Side-chain swaps in a minibinder against TsaE

A tryptophan on a β-strand marks this site on TsaE, a tRNA threonylcarbamoyladenosine biosynthesis protein from a Chloroflexota bacterium. Around it lie a second tryptophan, several charged side chains and a glycine-rich loop. The binder is a helical chain of 81 residues. All structures and outcomes here are computed, and experiments could show different effects.

Target sequence: MTQPALQIFSPNAHSTRQFGQQLGQLLQPHDVVCLVGGLGAGKTTFAAGVGQGWGSTSRLTSPTYTLVHEHHRSADSQTLYHVDAYRLETPDALESVGFGDIWEGNGPILIEWPERLGDMLPSEHLWIEIEAESELDENQRTLRFWSQGERAGQLLTEFEASRK

Starting binder: MSEEEFRRFLRGIDEGDPASIYYFIWRYILPDHPDARFYLGEVRMSEIYELLKELRRRGASKEEISEEVLELIREKMRERQ

Computed backbone of the complex, before any changes:
């Protein structure tokens, strides 16, 4: 599992958003997607794409003062939970904002900075590393994908197929 | 966490997923280094994996594992300056 199951190159921010859109179209309730990378790596660009592909009526943007944002779509009663753990000091802080409702919610969960969730992170998930490709071209990215669990593996397989 | 538990972790890294490896580092290697914990996500999975494999090959002590992981993260911190 140390090697990614999929690695793709994104030449610009538009492409990074498009990959997010393609993934978002495939999300089902309880899917957990984790985004890892440094500040400015393109996680929010990808997340905005995910929201668009899923059909969110609101944009996924950088959180302001909350760890969890809820997004809805007009097609059904599902809720996409966008978690940004950038400011999380301890995993226990998630309990104080009712994080348990998220895991049992009707919809997918998108997590930025998942390494800070500790034991609160579901064992089954899609893990995406987003890395700036070159210092001279701020918009080029390499995206690397790992899946844990049967559904996450199927999601990644569907995502890879949808790219063609 | 004991020396034996750290070595058991290293023996299993070939089958480890990114979440479990990052969490182990965050939880058990970095608890006294909140600045490094903050930057753990800056380090690529490939960099962490290669370091852990080397430490396993050397039979590194718990202290050496902690020091080497911390230095890898600190390199990323310096790059952000």
């Amino acid at each position: 599992m140390t090697q990614p199951a999929l690695q793709i190159f994104s030449p610009n921010a538009h492409s990074t958003r498009q990959f997010g859109q393609q993934l978002g179209q495939l999300l089902q309730p309880h899917d957990v997607v984790c985004l890892v990378g440094g500040l400015g790596a393109g996680k929010t660009t990808f997340a905005a794409g995910v929201g668009q592909g899923w059909g969110s009526t609101s944009r996924l943007t950088s959180p302001t003062y909350t760890l969890v944002h809820e997004h809805h779509r007009s097609a059904d009663s599902q809720t996409l939970y966008h978690v940004d753990a950038y400011r999380l000091e301890t995993p226990d802080a998630l309990e104080s904002v009712g994080f348990g409702d998220i895991w049992e919610g009707n919809g997918p969960i998108l997590i930025e900075w998942p390494e800070r969730l500790g034991d609160m992170l579901p064992s089954e998930h899609l893990w995406i590393e987003i890395e700036a490709e070159s210092e001279l071209d701020e918009n080029q990215r390499t995206l690397r994908f790992w899946s844990q669990g049967e559904r996450a593996g199927q999601l990644l397989t569907e995502f890879e197929a949808s790219r063609k | 966490m004991s020396e034996e538990e750290f070595r058991r972790f290293l023996r299993g890294i070939d089958e480890g997923d990114p979440a479990s490896i990052y969490y182990f580092i965050w939880r058990y290697i970095l608890p006294d280094h909140p600045d490094a914990r903050f930057y753990l996500g800056e380090v690529r999975m490939s960099e962490i994996y290669e370091l852990l494999k080397e430490l396993r090959r050397r039979g590194a002590s718990k202290e050496e594992i902690s020091e080497e992981v911390l230095e890898l993260i600190r390199e990323k911190m310096r790059e952000r300056q």

Each variant is built on the best design so far, called the parent, and compared with it. Swapped residues belong to the binder, and the partners they contact belong to the target.

(1) Asp17Asn + Glu79Arg. Asp17, in the loop before helix 2, rests against the target's Gln148, while Glu79 in helix 5 has no lasting contact. The variant's predicted grip is tighter than before, and it becomes the parent. Asn17 stays on Gln148, and Arg79 grazes Glu135. Shedding negative charge may suit this acidic target, but the gain cannot be assigned to either swap.

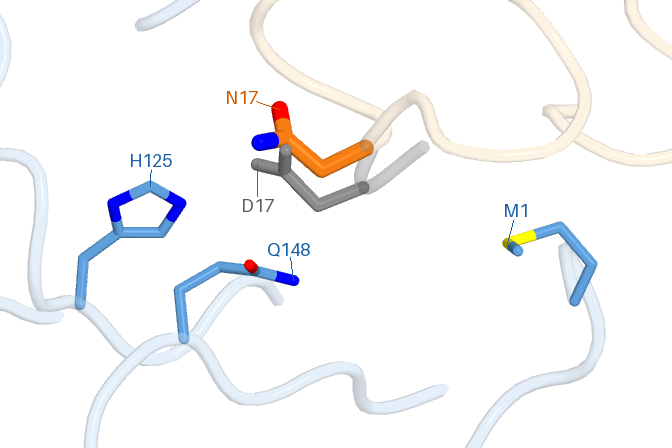
Asp17Asn near Met1, His125 and Gln148, with the old side chain gray, the new one orange and target residues blue. Only one of the repeated predictions is pictured each time, with dashes for its possible hydrogen bonds; a bond that most other predictions lack is treated as absent in the text.

(2) Tyr23Val + Trp26Tyr + Arg79Gln. In helix 2, Tyr23 lies on Gly118 and Trp26 on Arg116; Arg79 only skims Glu135. Given these swaps, the model expects improved binding, and all three are carried forward. Val23 and Tyr26 keep the old partners and add Glu115, while Gln79 leaves the interface. Elsewhere, the binder's Tyr22 loses a hydrogen bond to Glu129 but reaches Val36, its Leu40 meets Glu115, and its Arg27 forms a salt bridge with Asp119. Smaller side chains may let helix 2 settle closer.

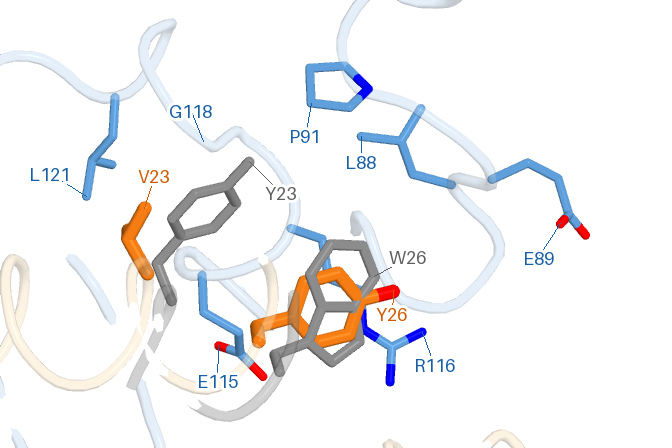
Trp26Tyr and Tyr23Val beside Glu115, Arg116 and Gly118.

(3) Tyr49Arg. Tyr49, in helix 4, leans on Thr2 near the target's N-terminus. Predicted binding deteriorates sharply after this swap, and the parent stays. The model cannot place the binder reliably, so new contacts are unknown. A charged, flexible side chain is probably a poor substitute for the ring's nonpolar surface.

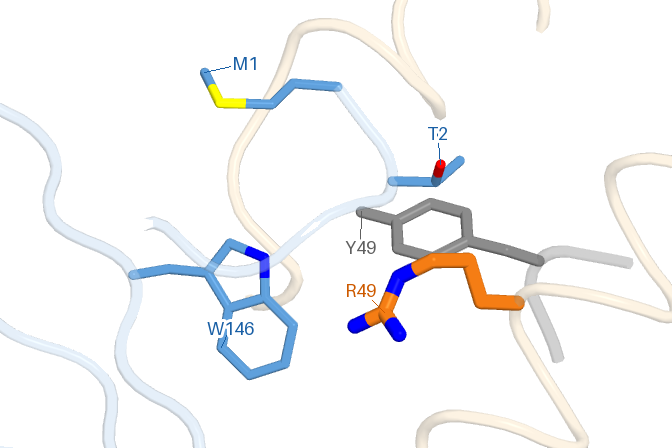
Tyr49Arg near Met1, Thr2 and Trp146.

(4) Glu15Asp + Gly16Phe. Glu15 ends helix 1 with a main-chain hydrogen bond to Met1, and Gly16 brushes Met1, Thr2, Trp146 and Gln148. If tested, this pair is expected to come out behind the parent. The binder shifts: Asp15 retains only light contact, while the backbones of Phe16 and of binder residues 13 and 14 bond to the target's N-terminus. The binder's Asn17 leaves Gln148, and its Val23 leaves Glu115 and Gly118. The new bonds apparently do not repay the lost packing.

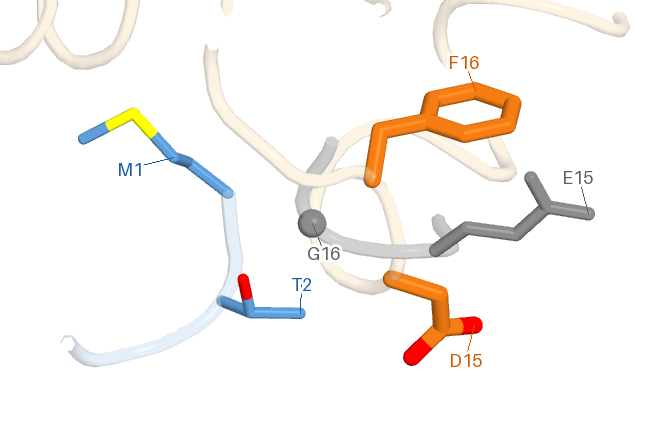
Gly16Phe and Glu15Asp beside Met1 and Thr2.

(5) Ser46Thr. Ser46, in helix 4, makes no persistent contact with the target. The variant's modelled grip is tighter than before, making it the new parent. Thr46 lightly touches Thr2, Gln3, Pro4 and Trp146. Its extra methyl group plausibly fills a small gap while the hydroxyl is preserved.

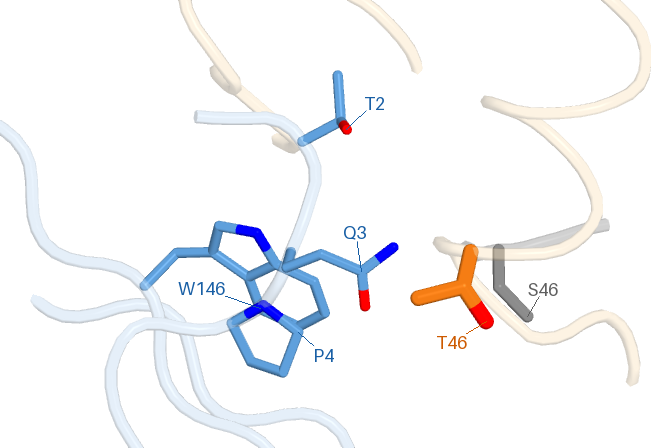
Ser46Thr among Thr2, Gln3, Pro4 and Trp146.

(6) Ala19Gly + Tyr22Ala. Both helix 2 residues press against Trp127, and Tyr22 also covers Val36 and Glu115. Given these swaps, the model expects diminished binding, so neither is kept. Gly19 only skims Leu121, His125 and Trp127, and Ala22 holds Glu115 alone. The binder moves, rearranging its backbone bonds to the target's N-terminus and losing one to Gln148. Stripping nonpolar cover from Trp127 is a likely cause.

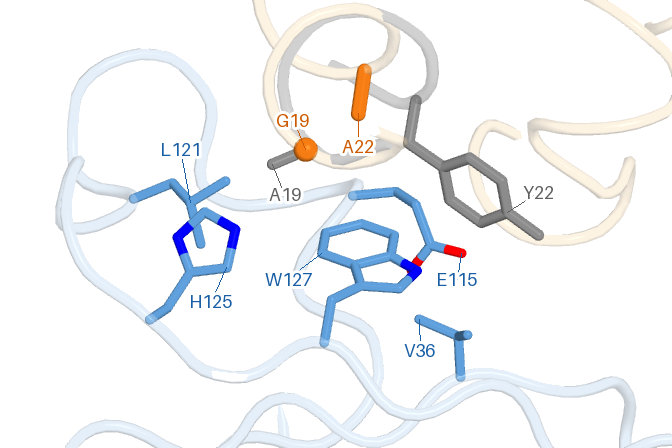
Tyr22Ala and Ala19Gly near Val36, Glu115 and Trp127.

(7) Tyr26Glu + Thr46His. Tyr26 lies across Glu115 and Arg116, and Thr46 sits lightly against the N-terminal residues and Trp146. Computed binding deteriorates greatly, and the parent is retained. No dependable complex emerges. Glu26 would trade a ring for a negative charge near Glu115, and His46 may be too bulky; either could be responsible.

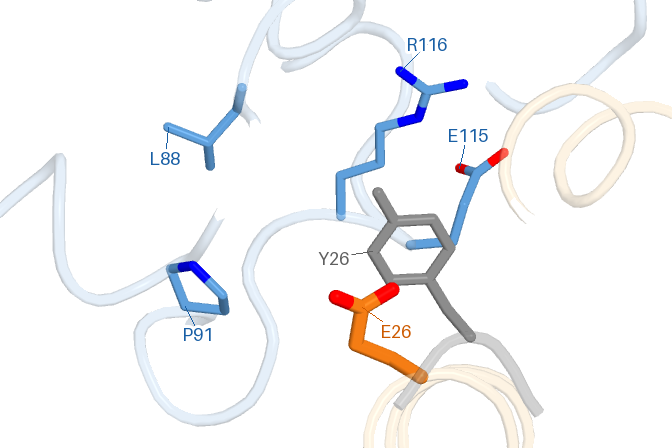
Tyr26Glu beside Leu88, Glu115 and Arg116.

(8) Glu15Arg + Arg44Glu + Tyr49Gln. Glu15 bonds to Met1 through its backbone, and Tyr49 contacts Thr2. Arg44, in the loop before helix 4, forms a salt bridge with Glu131, though close to the like-charged Arg144. If tested, this variant is predicted to fall far behind the parent. Its placement is uncertain. Charge reversal at position 44 would turn attraction to Glu131 into repulsion, and polar Gln49 may add to the cost.

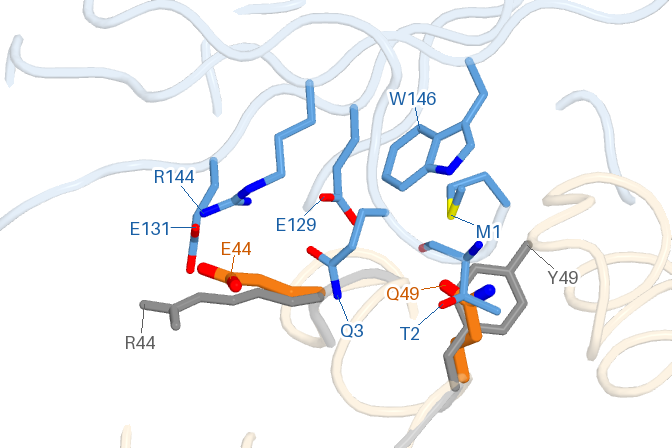
Arg44Glu and Tyr49Gln, laid onto the parent's pose, near Thr2, Glu129, Glu131 and Arg144.

(9) Arg27Met + Phe38Glu + Tyr49Met. Arg27 pairs with Asp119, Phe38 in helix 3 rests on Tyr86 and Arg116, and Tyr49 meets Thr2. The predicted grip is no tighter or looser than before, so the parent stands. Met27 contacts Pro91 and Gly118, Glu38 makes a hydrogen bond to Tyr86 and a salt bridge to Arg116, and Met49 spans Thr2 and Trp146. These gains may offset the lost Asp119 pairing and lost backbone bonds to Met1 and Gln148. Unlike arginine or glutamine, methionine keeps position 49 nonpolar.

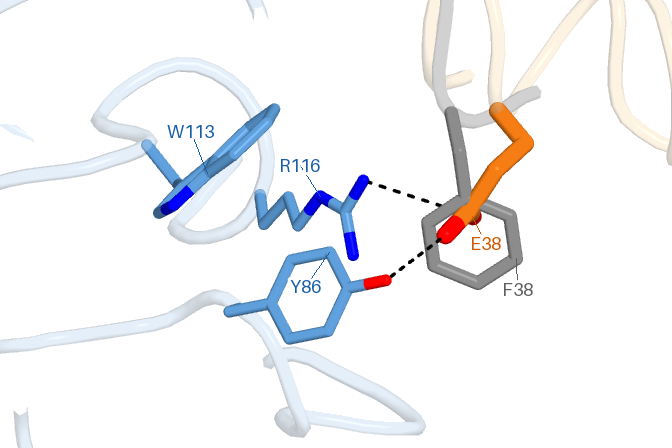
Phe38Glu beside Tyr86, Trp113 and Arg116.

(10) Tyr26Val + Arg37Tyr + Glu42Ser. Tyr26 covers Glu115 and Arg116. In helix 3, Arg37 grazes Arg116, while Glu42 lies on Gly38 and hydrogen-bonds to the Leu39 backbone. Given this set, the model expects greatly diminished binding, and it is discarded. The binder finds no trustworthy position. Losing both the ring at 26 and the carboxylate at 42 could weaken separate anchors, although the swaps cannot be disentangled.

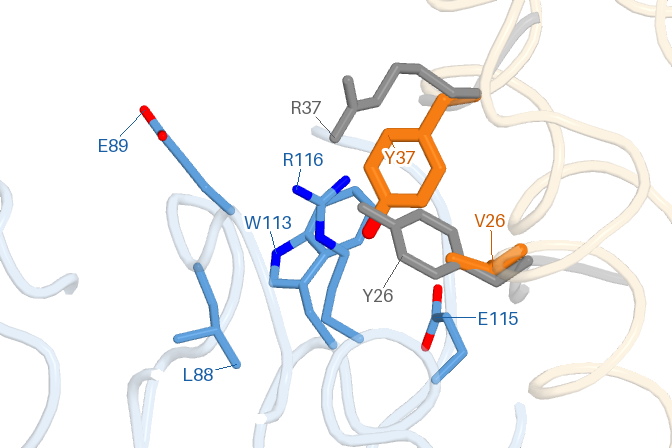
Arg37Tyr and Tyr26Val near Leu88, Trp113, Glu115 and Arg116.

(11) Gly12Ala + Tyr22Ala. Gly12, in helix 1, has no stable target contact, whereas Tyr22 spans Val36, Glu115 and Trp127. Modelled binding deteriorates, leaving the parent in place. Ala12 remains outside the interface, Ala22 touches only Trp127, and the binder's Gly16 loses its backbone bond to Gln148. The missing ring is the likelier cause, since a methyl group cannot bridge the same surface.

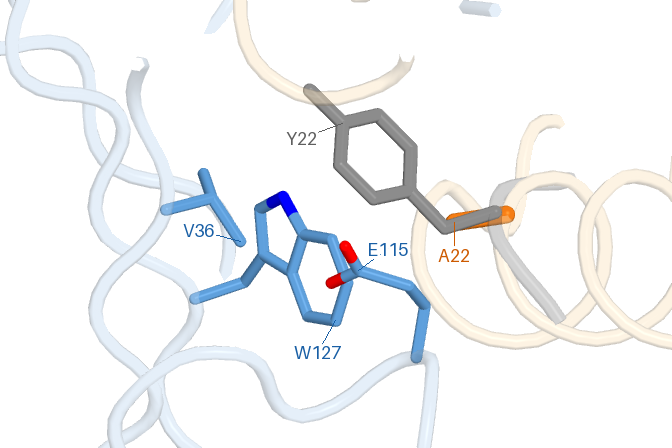
Tyr22Ala among Val36, Glu115 and Trp127.

(12) Ala19Gly + Arg27Met. Ala19 sits on Trp127, and Arg27 forms the salt bridge with Asp119. If tested, the pair is expected to finish far behind the parent. The model settles on no convincing arrangement. Met27 is tolerated in variant 9, which casts suspicion on glycine, a poor helix former. However, variant 6 also contains Gly19 and suffers less, so the combination may matter.

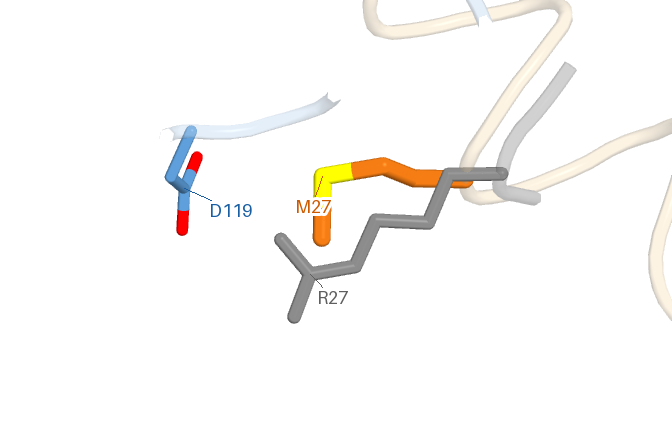
Arg27Met, laid onto the parent's pose, near Asp119.

(13) Tyr22Ala + Arg37Asn + Arg44Ser. Tyr22 contacts Val36, Glu115 and Trp127, Arg37 brushes Arg116, and Arg44 pairs with Glu131. The computed grip is looser than before, and the swaps are dropped. Ala22 keeps only Glu115, Asn37 rests on Arg116, and Ser44 just reaches Glu129. The binder shifts, losing contact with Gly118 and the bond to Gln148. Removing both the ring and the salt bridge probably outweighs new hydrogen bonds to His125 and the N-terminus.

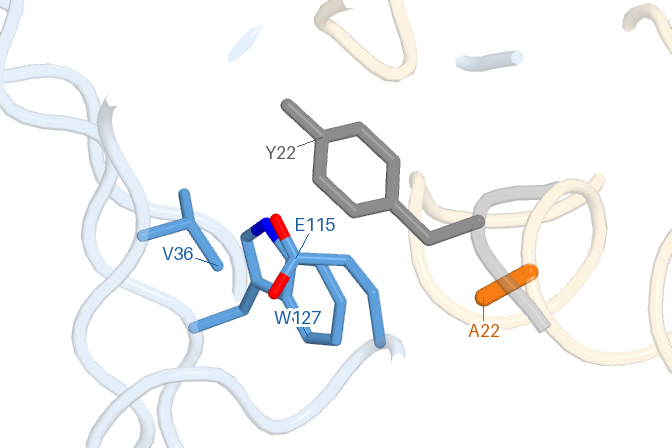
Tyr22Ala with Val36, Glu115 and Trp127.

(14) Pro18Ile. Pro18, at the start of helix 2, nestles against Trp127 and Trp146. Given this swap alone, the model expects severely diminished binding, and proline stays. No credible bound structure results. Proline's compact ring stacks well on aromatic faces and suits the beginning of a helix; branched isoleucine, though also hydrophobic, probably does both less well.

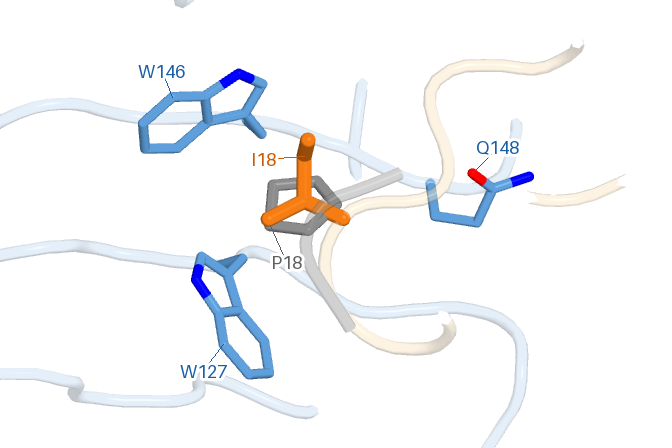
Pro18Ile beside Trp127, Trp146 and Gln148.

(15) Tyr26Trp. Tyr26 rests on Glu115 and Arg116, and this swap restores the starting residue. Predicted binding deteriorates, so tyrosine is kept. Trp26 touches the same partners, and the contacts do not explain the difference. The result does suggest that Trp26Tyr contributes to the gain in variant 2.

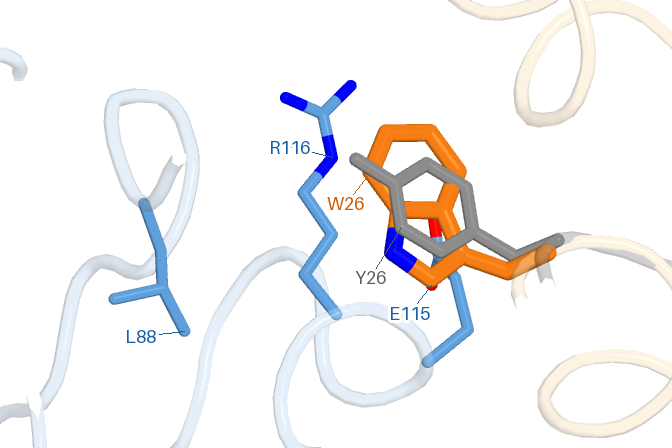
Tyr26Trp near Leu88, Glu115 and Arg116.

(16) Arg27Met + Glu42Asp. Arg27 pairs with Asp119, and Glu42 engages Gly38 and the Leu39 backbone. If tested, this variant is predicted to come out level with the parent, which is retained. Met27 again lies on Pro91 and Gly118. The shorter Asp42 only grazes Gly38, and the hydrogen bonds to Leu39 and Gln148 disappear. Methionine packing may compensate, and neither bond seems indispensable.

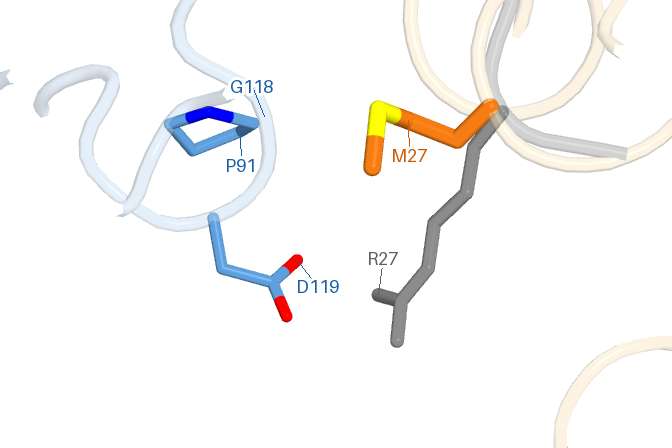
Arg27Met beside Pro91, Gly118 and Asp119.

(17) Glu42Gln + Arg44Ala. Glu42 contacts Gly38 and Leu39 in the glycine-rich loop, and Arg44 bridges to Glu131. The variant's predicted grip is much looser than before, and the parent stays. Gln42 keeps Gly38 but loses the Leu39 bond, Ala44 merely brushes Glu129, Glu131 and Arg144, and the binder's Glu47 comes near the like-charged Glu131. Since Asp42 forfeits the same bond without evident harm, the lost charges are the more plausible cause.

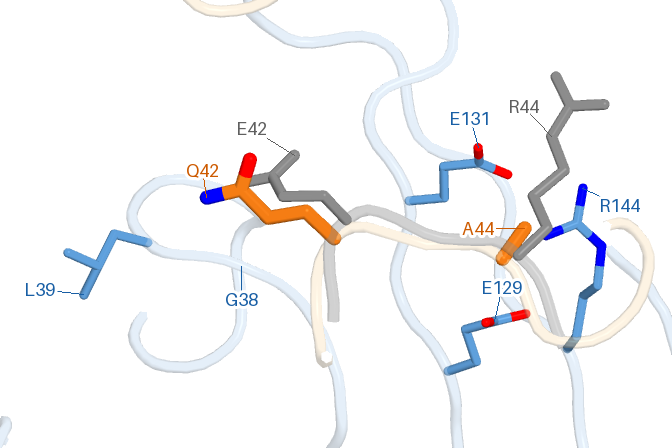
Arg44Ala and Glu42Gln near Gly38, Leu39, Glu131 and Arg144.

The best design overall is variant 5, which carries Asp17Asn + Tyr23Val + Trp26Tyr + Ser46Thr + Glu79Gln relative to the start. It is predicted to bind far better than the starting design, with a confidently modelled interface.

Final binder: MSEEEFRRFLRGIDEGNPASIYVFIYRYILPDHPDARFYLGEVRMTEIYELLKELRRRGASKEEISEEVLELIREKMRQRQ

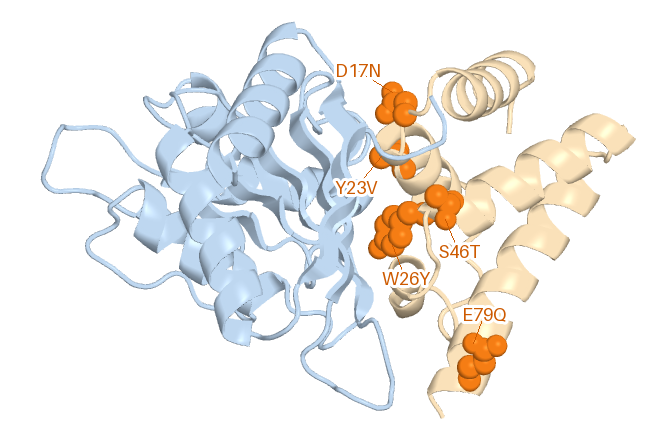
The final complex, with the target pale blue, the binder pale orange and side chains that differ from the start as orange spheres.

The predictions favor close nonpolar cover of the target's Trp127 and Trp146, supplied by the binder's Pro18, Ala19, Tyr22 and Met45. Against the target's Glu115 to Gly118 stretch, they prefer tyrosine to tryptophan at binder position 26, alongside a compact valine at 23. Near the target's N-terminus, they favor threonine at 46 and tyrosine at 49, or possibly methionine. They also support arginine at 44 facing Glu131 and an acidic residue at 42 by the glycine-rich loop, although these were changed only in combination. Binder positions 27 and 38 appear to accept either packing or a salt bridge.

The predictions argue against isoleucine at binder position 18 and arginine at 49. On the weaker evidence of combined swaps, they also disfavor phenylalanine at 16, glycine at 19, alanine at 22, a nonaromatic residue at 26 and loss of the positive charge at 44.